# Side-chain swaps in a minibinder against peptide-methionine (S)-S-oxide reductase

The target is a bacterial peptide-methionine (S)-S-oxide reductase.

Target sequence: MEKIALGGGCHWCTEAVFRSLRGVDKVEQGFVASTGSHSTFSEAIIVHFKPESITLKDLVEIHLHTHKSTSYHSMRDKYRSAVYSFSQQQHRDVIGLLKLLQKDFSAPLITQVLPFVSFKPSEARFQNYYISNPEKPFCKAYIAPKLQLLLSQFRTLVTSID

Starting binder sequence: HLSDEEKMEIIKKLARKFIDTFFDEFIEEGLMSADEFVDMFILFVYEAGIKMNKALEKEARKFFREVLEEKMQ

Modelled complex:
């Protein structure tokens, strides 16, 4: 069982995407802080996964395709486009993955690799937002299209939409 | 090549639609503060591909807040 933290869009959307994946055991929705200029809490999730069932490359690839990973803007401090590493080896591995995956994108990736420092969970009422509320306007407008992208491009990695 | 004025017209329409669509879900049910709701709107303007400088974003936030306050009355 390994873990990685991911930020880049609304953490409700990110949670729904990663909970639907084969080999993902647990998704913690909340906020992650890193070091230095990235020491503020930013929306993110922690993904707990079985590397024999889903790889770090699969997770990073899905993340880059399920948020606007080439778009920098003023909201990026609150919605930091990042992969947060839990070890120096994982940090190096993700740097290599971003270089490899850049070929899938016509514009430069702005996603950063940052060390994980701390996590603050969302309030319980926000946990599992999509599963609990699939018919609400936000879930239909913003979450469901991301899940449809998973089914069209990453079908073999998806186990359950629920 | 869209002027800031043309962008602002699009943003105003988006703000009204966003509020009409999501007000009950997030504001009426108490899931978000007004500030959080404004931030979410601004995020989705950027995700729709509309680039904003600081002055345009400030105007968009102000307009969104005004429409939101009218609906909350």
């Amino acid at each position: 069982m390994e873990k990685i933290a991911l930020g880049g869009g609304c953490h409700w959307c990110t949670e729904a995407v990663f909970r639907s994946l084969r080999g993902v055991d647990k998704v913690e929705q909340g906020f992650v802080a890193s070091t230095g200029s990235h020491s503020t809490f930013s929306e993110a999730i922690i993904v707990h996964f079985k590397p024999e069932s889903i790889t770090l490359k699969d997770l990073v690839e899905i993340h880059l395709h399920t948020h606007k990973s080439t778009s920098y803007h003023s909201m990026r401090d609150k919605y930091r486009s990042a992969v947060y590493s839990f070890s120096q080896q994982q940090h190096r591995d993700v740097i290599g993955l971003l270089k490899l995956l850049q070929k899938d994108f016509s514009a430069p990736l702005i996603t950063q690799v940052l060390p994980f420092v701390s996590f603050k969970p969302s309030e319980a009422r926000f946990q599992n937002y999509y599963i609990s509320n699939p018919e609400k306007p936000f879930c239909k407008a913003y979450i469901a299209p991301k899940l449809q992208l998973l089914l069209s491009q990453f079908r073999t990695l998806v186990t359950s939409i629920d | 090549h869209l002027s800031d004025e043309e962008k602002m017209e699009i943003i105003k329409k988006l703000a009204r639609k966003f509020i009409d669509t999501f007000f009950d879900e997030f504001i009426e049910e108490g899931l978000m503060s007004a500030d959080e709701f404004v931030d979410m709107f601004i995020l989705f303007v950027y995700e729709a591909g509309i680039k904003m400088n600081k002055a345009l974003e400030k105007e968009a936030r102000k307009f969104f807040r005004e429409v939101l306050e009218e609906k909350m009355q």

All structures and binding changes described here come from a computational model that scores predicted interfaces, and none is measured.

1. The first mutant is E36D + L43I, made on the starting design, which serves as the template (the best design so far). Both positions are on binder helix 2, where E36 has no steady partner and L43 rests on target M75 and Y79. The mutant is a poorer predicted binder, so the template stays. I43 keeps both partners and D36 grazes target K78, but binder M32 and F44 lose target W12 and F138, respectively. The cost cannot be assigned to either swap alone.

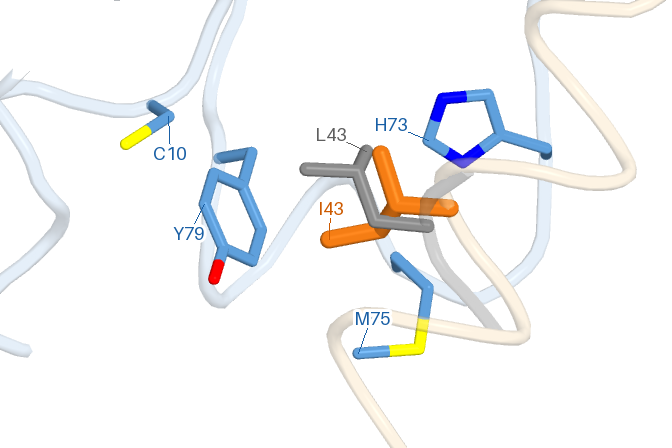
L43I beside target C10, H73, M75 and Y79, with the old side chain gray, the new one orange and target residues blue. The close-ups each come from a single predicted structure, whose polar contacts are dashed; a bond that most other predictions lack is treated as absent in the text.

2. F22V + E25R changes helix 1. F22 lies against target P137, F138, A141 and Y142, while E25 touches target K136 and F138 and hydrogen-bonds to Y129 and the F138 backbone. The score is essentially unchanged, and neither swap is kept. V22 reaches only F138, and R25 leans on Y129 without the hydrogen bonds. New packing by binder F18, T21 and L31 may offset these losses.

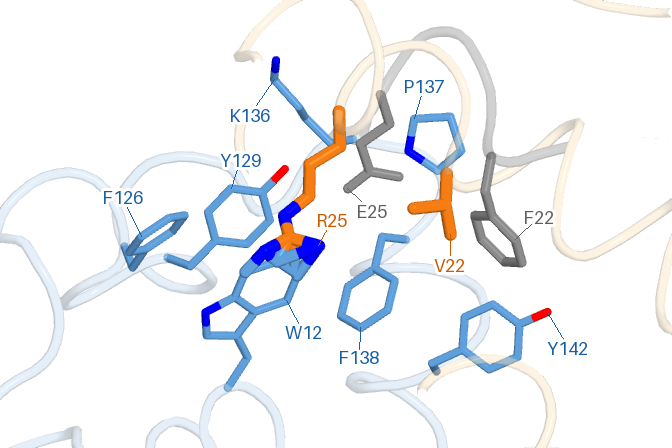
F22V + E25R among target residues including Y129, K136, P137, F138 and Y142.

3. L43H puts an imidazole in place of the leucine that sits on target M75 and Y79. This mutant is expected to be a weaker binder and is dropped. H43 touches the same two residues, while binder E29 loses its salt bridge to target K136. A polar ring may be a poor match for these largely nonpolar neighbors.

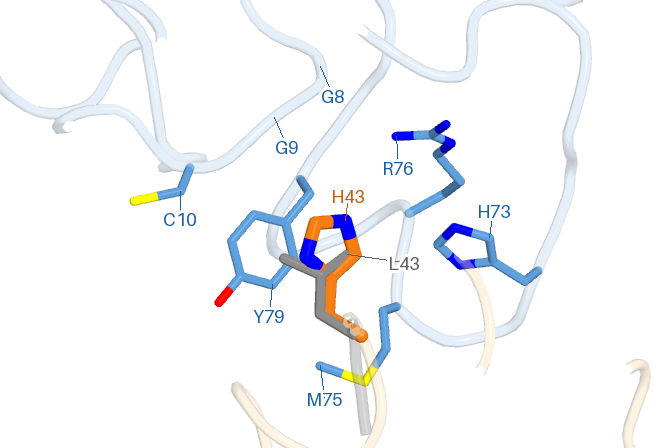
L43H with the surrounding target residues, including G9, C10, H73, M75 and Y79.

4. F26V shrinks a helix 1 residue that contacts the rings of target W12 and F138. Predicted binding is about the same, and the template is retained. V26 has no steady contact, and the binder shifts: its F22 leaves target P137, F138 and A141, while its L14 finds target F154 and its K17 finds L150 and F154. The tie may therefore reflect a different pose making up for lost packing.

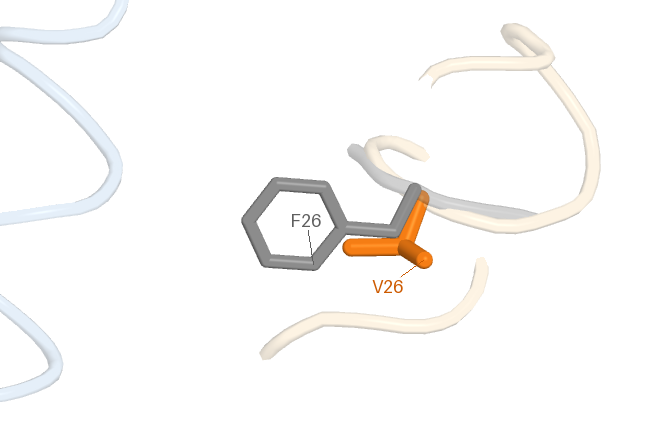
F26V with the old binder laid onto the new pose and no target residue near enough to draw.

5. L43V shortens the helix 2 side chain facing target M75 and Y79. By the score it is level with the template, and it is not carried forward. V43 still reaches both residues, although binder F44 loses target F138 and binder Y46 loses M75. The site seems to tolerate a smaller nonpolar residue without gaining from it.

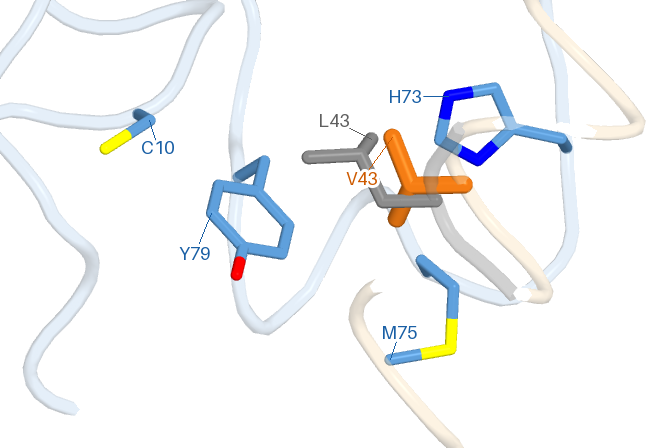
L43V next to target C10, H73, M75 and Y79.

6. Y46E replaces a helix 2 tyrosine that lies on target H73 and M75 and hydrogen-bonds to S74. The mutant is inferior by the score, so Y46 stays. E46 keeps H73 and bonds to both the side chain and backbone of S74, but gives up M75. Binder F22 and F44 also lose some packing. The extra hydrogen bonding apparently does not repay the loss of the ring's broad surface.

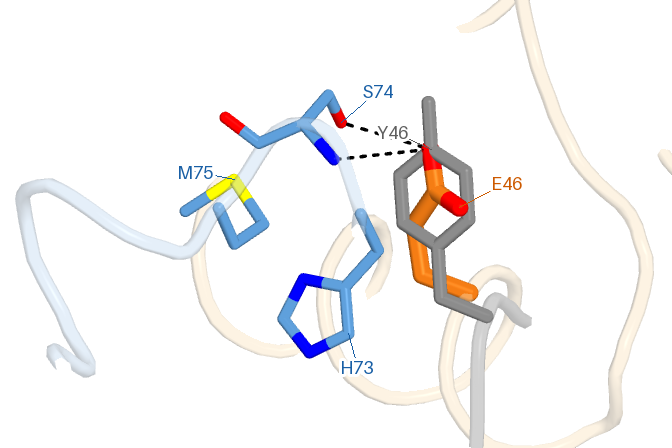
Y46E alongside target H73, S74 and M75.

7. M32L alters the loop between helices 1 and 2, where the methionine rests against target W12. The result is a better predicted binder and becomes the template. L32 itself only brushes W12, but binder M40 now packs against that ring. The shorter, less flexible leucine may let the loop and its neighbors settle more favorably around the tryptophan.

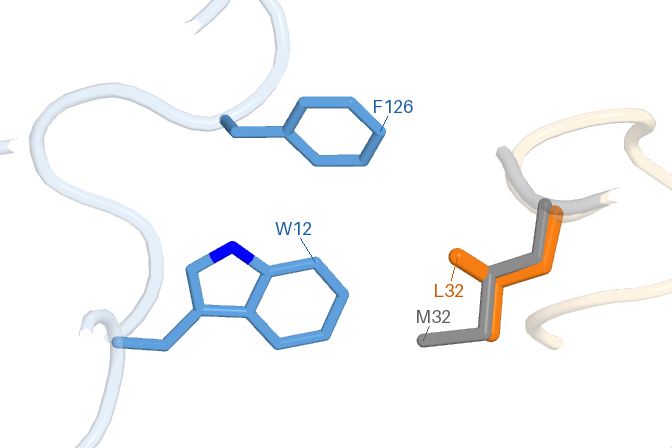
M32L near target W12 and F126.

8. G30E + F44Y pairs a loop swap with one on helix 2. The G30 backbone hydrogen-bonds to target R125, and F44 contacts target F138 and Y142. Expected binding hardly moves, and the M32L template stands. E30 loses the hydrogen bond and only skims R125, forming no salt bridge despite its charge, while Y44 keeps just Y142. The contacts do not explain why these losses cost so little.

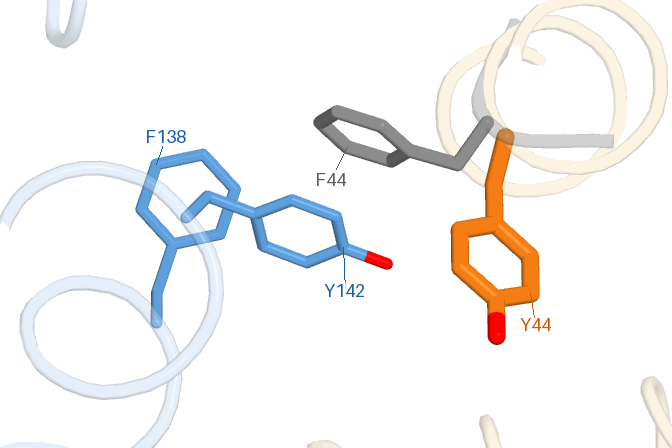
F44Y beside target F138 and Y142.

9. L31R introduces a charge at the loop leucine that nestles against target R125, F126 and Y129. This mutant is expected to be a much weaker binder and is discarded. R31 keeps Y129 and makes backbone-mediated hydrogen bonds with R125, but leaves F126. Binder G30 loses its bond to R125, while binder E36 gains a salt bridge there. The new polar contacts probably cannot replace the fit of leucine against the aromatic rings.

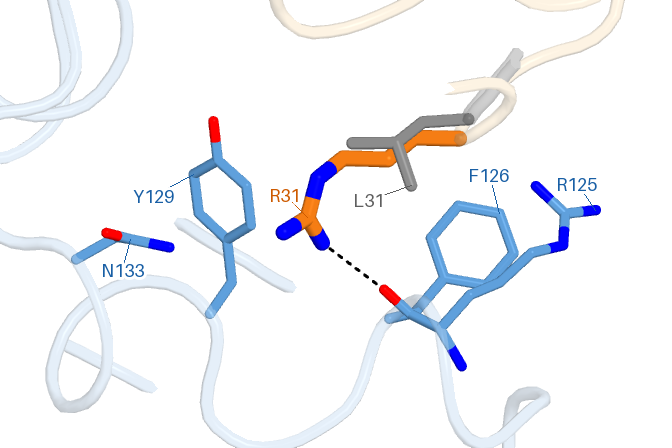
L31R with target R125, F126, Y129 and N133.

10. E47W places an indole on helix 2, where the glutamate touches target K68. By the score the mutant is far inferior, and E47 is retained. W47 still touches K68, while binder F22 loses target A141 and the backbone bond to target R125 passes from binder G30 to L31. Losing a negative charge beside a lysine, and adding bulk there, are both plausible causes.

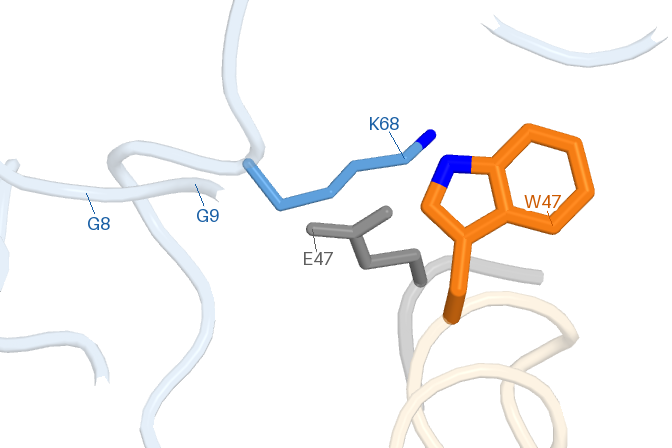
E47W near target G8, G9 and K68.

11. L31W enlarges the loop residue lying against target R125, F126 and Y129. It makes a far poorer predicted binder, leaving the template as it is. W31 keeps all those partners and adds target W12 and K136, so the contacts alone do not explain the drop. Taken with L31R, it suggests that this spot accommodates large side chains badly, whether charged or aromatic.

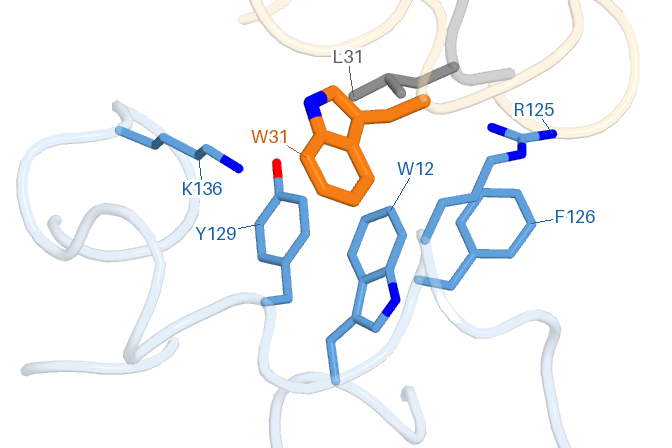
L31W amid target W12, R125, F126, Y129 and K136.

12. F22L trades the helix 1 ring that contacts target P137, F138, A141 and Y142 for an aliphatic side chain. The mutant is superior by the score, and the template now carries F22L + M32L. L22 gives up only A141. Elsewhere, binder F18 gains target Y142, binder L43 reaches target C10, and binder E47 forms a salt bridge with target K146. Less bulk here may allow both helices to seat more closely.

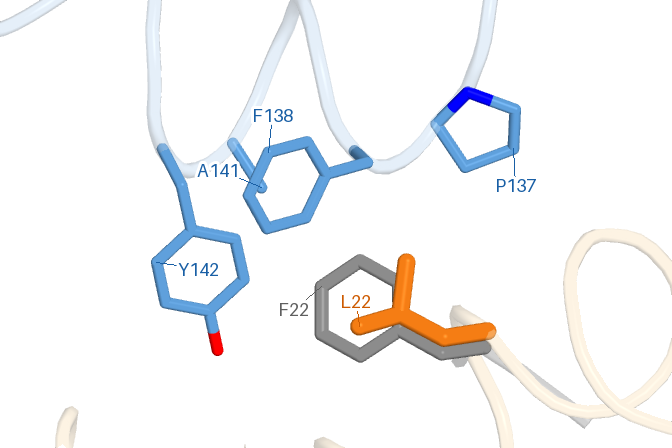
F22L against target P137, F138, A141 and Y142.

13. F18L makes the same swap one turn earlier on helix 1, where the ring now touches target Y142. A weaker binder is expected, so F18 stays. L18 still meets Y142, but the template's contacts with target C10 and K146 disappear, and target W12 exchanges binder M40 for L31 and L32. The phenylalanine may help hold the arrangement that came with F22L.

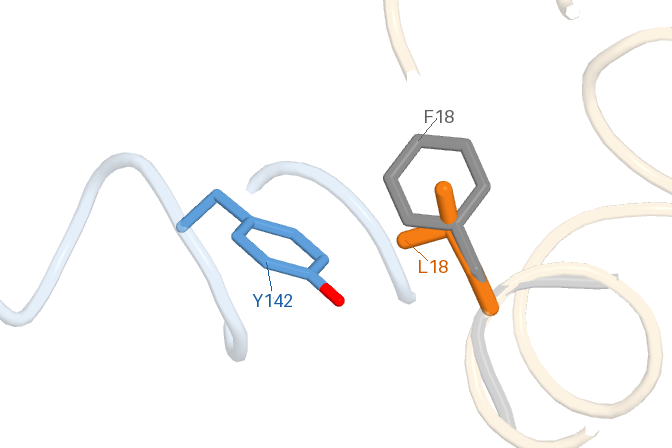
F18L next to target Y142.

14. D39Y replaces the helix 2 aspartate that touches target M75 and forms a salt bridge with K78. The mutant is a much poorer predicted binder and is set aside. The model cannot place it on the target with confidence, so its contacts are unknown. Removing the charge pair and inserting a large ring could each contribute.

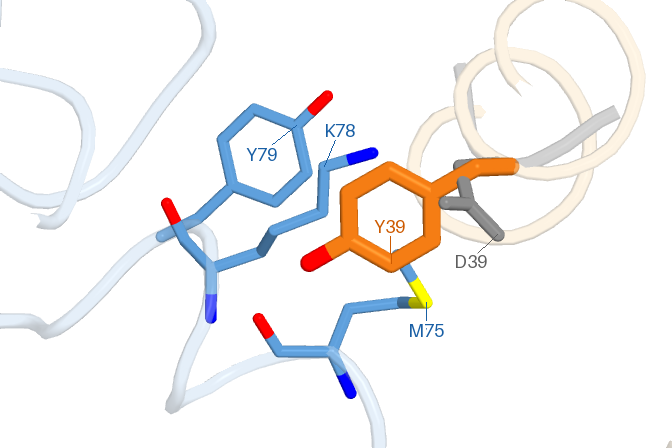
D39Y laid onto the earlier design's pose, with target M75, K78 and Y79.

15. I42Y + L43V changes neighbors on helix 2, where I42 rests on target M75 and L43 now lies against target C10 and Y79. The pair is far inferior by the score and is not kept. Y42 makes only glancing contact with M75, V43 exchanges C10 for M75, and binder M40 leaves target W12. The tyrosine is the likelier culprit, since L43V alone is neutral in mutant 5, though on an earlier template.

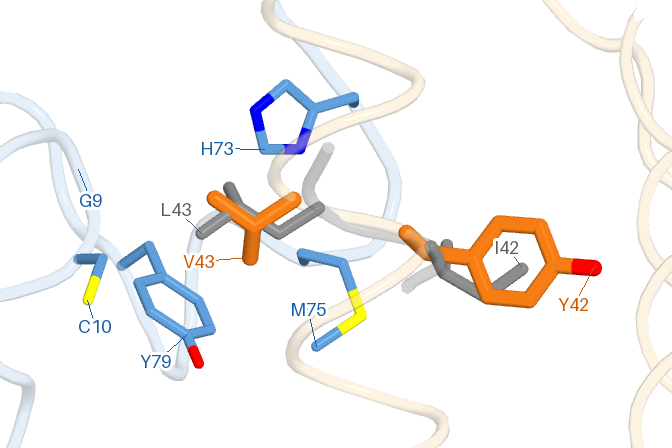
I42Y + L43V with target G9, C10, H73, M75 and Y79.

16. F26Y + L43V adds a hydroxyl to the ring touching target W12 and F138, and trims the leucine touching target C10 and Y79. This is a poorer predicted binder, and the template holds. Y26 has no steady partner, and V43 sits on target M75 and Y79. Along helix 1, L22 loses target P137, and E25 loses target K136 and its bond to the F138 backbone. The hydroxyl may disturb this helix's seating, but its effect is not isolated.

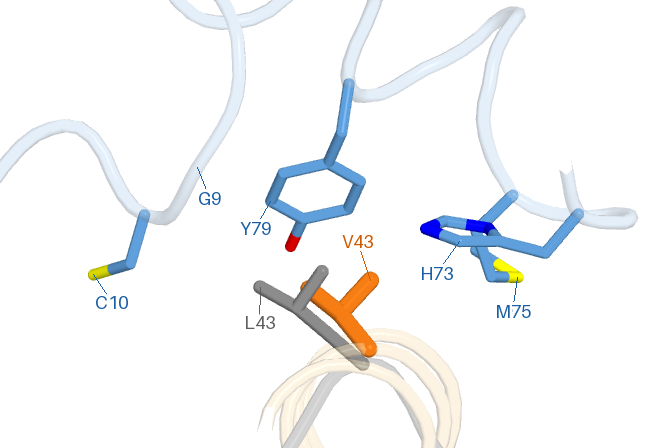
L43V beside target G9, C10, H73, M75 and Y79.

17. F26L + L43F exchanges the residue types at the same two positions, with F26 starting on target W12 and F138, and L43 on target C10 and Y79. The mutant is expected to be a stronger binder, and both swaps enter the template. L26 keeps only W12, while F43 spreads across target G9, H73, M75 and Y79. Binder E47 loses its salt bridge to target K146. Fuller packing around F43 is a plausible source of the gain, but the credit belongs to the pair.

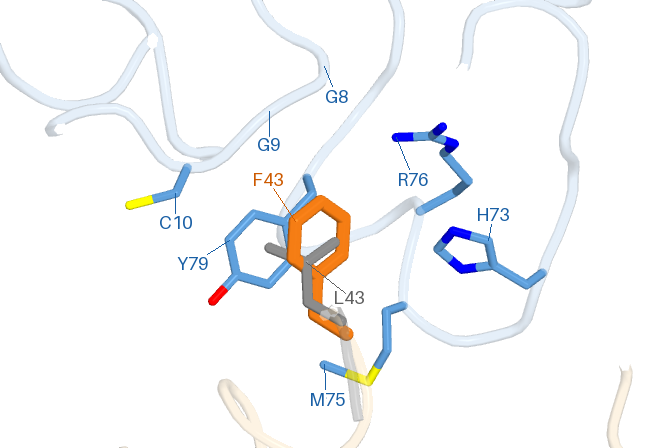
L43F among target residues including G9, H73, M75 and Y79.

18. E25N + D39N turns two acids into neutral amides. E25 hydrogen-bonds to target Y129 and the F138 backbone while touching K136 and F138, and D39 lies on target M75 and K78, forming a salt bridge with the lysine. The mutant is inferior by the score, so both acids remain. N25 touches only target P137, and N39 keeps its packing without the salt bridge. Lost polar interactions probably explain the decline, although the two swaps cannot be separated.

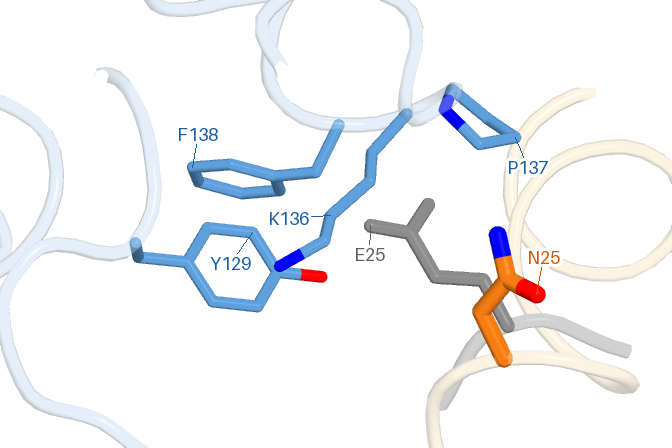
E25N near target Y129, K136, P137 and F138.

The best design overall is mutant 17, which carries F22L + F26L + M32L + L43F. It is a far better predicted binder than the starting design, and its interface is modelled with confidence.

Final binder sequence: HLSDEEKMEIIKKLARKFIDTLFDELIEEGLLSADEFVDMFIFFVYEAGIKMNKALEKEARKFFREVLEEKMQ

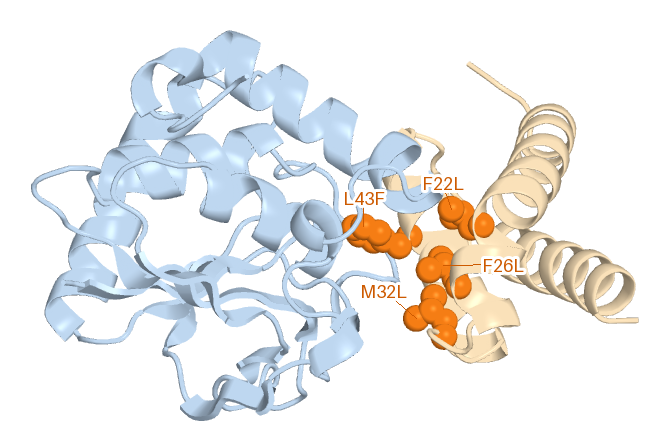
The whole final complex, with the target pale blue, the binder pale orange and the side chains that differ from the start as orange spheres.

On binder helix 1, the predictions favor a mix of aromatic and medium-sized nonpolar side chains. F18 rests on target Y142, L22 on target P137 and F138, and L26 on target W12. Leucine is preferred to phenylalanine at position 22, but the reverse holds at 18. E25 supplies hydrogen bonds to target Y129 and the F138 backbone, although the tie in mutant 2 suggests that their loss can be offset. In the binder's loop, G30 bonds to target R125 through its backbone, L31 fits against target F126 and Y129, and leucine is favored over methionine at 32 despite making little direct contact.

On helix 2, the predictions favor nonpolar packing flanked by acids. Binder I42, F43 and Y46 gather around target M75, with the evidence for F43 coming only in combination with L26. Binder M40 and F44 cover target F138, while binder D39 pairs with target K78 and binder E47 sits beside target K68.

The swaps to avoid, by these predictions, are above all arginine or tryptophan at binder position 31, tyrosine at 39 and tryptophan at 47, and probably tyrosine at 42. Histidine at 43, glutamate at 46 and asparagine at both 25 and 39 are also disfavored. Extra contacts alone are a poor guide here, since modest exchanges between nonpolar residues account for every predicted gain.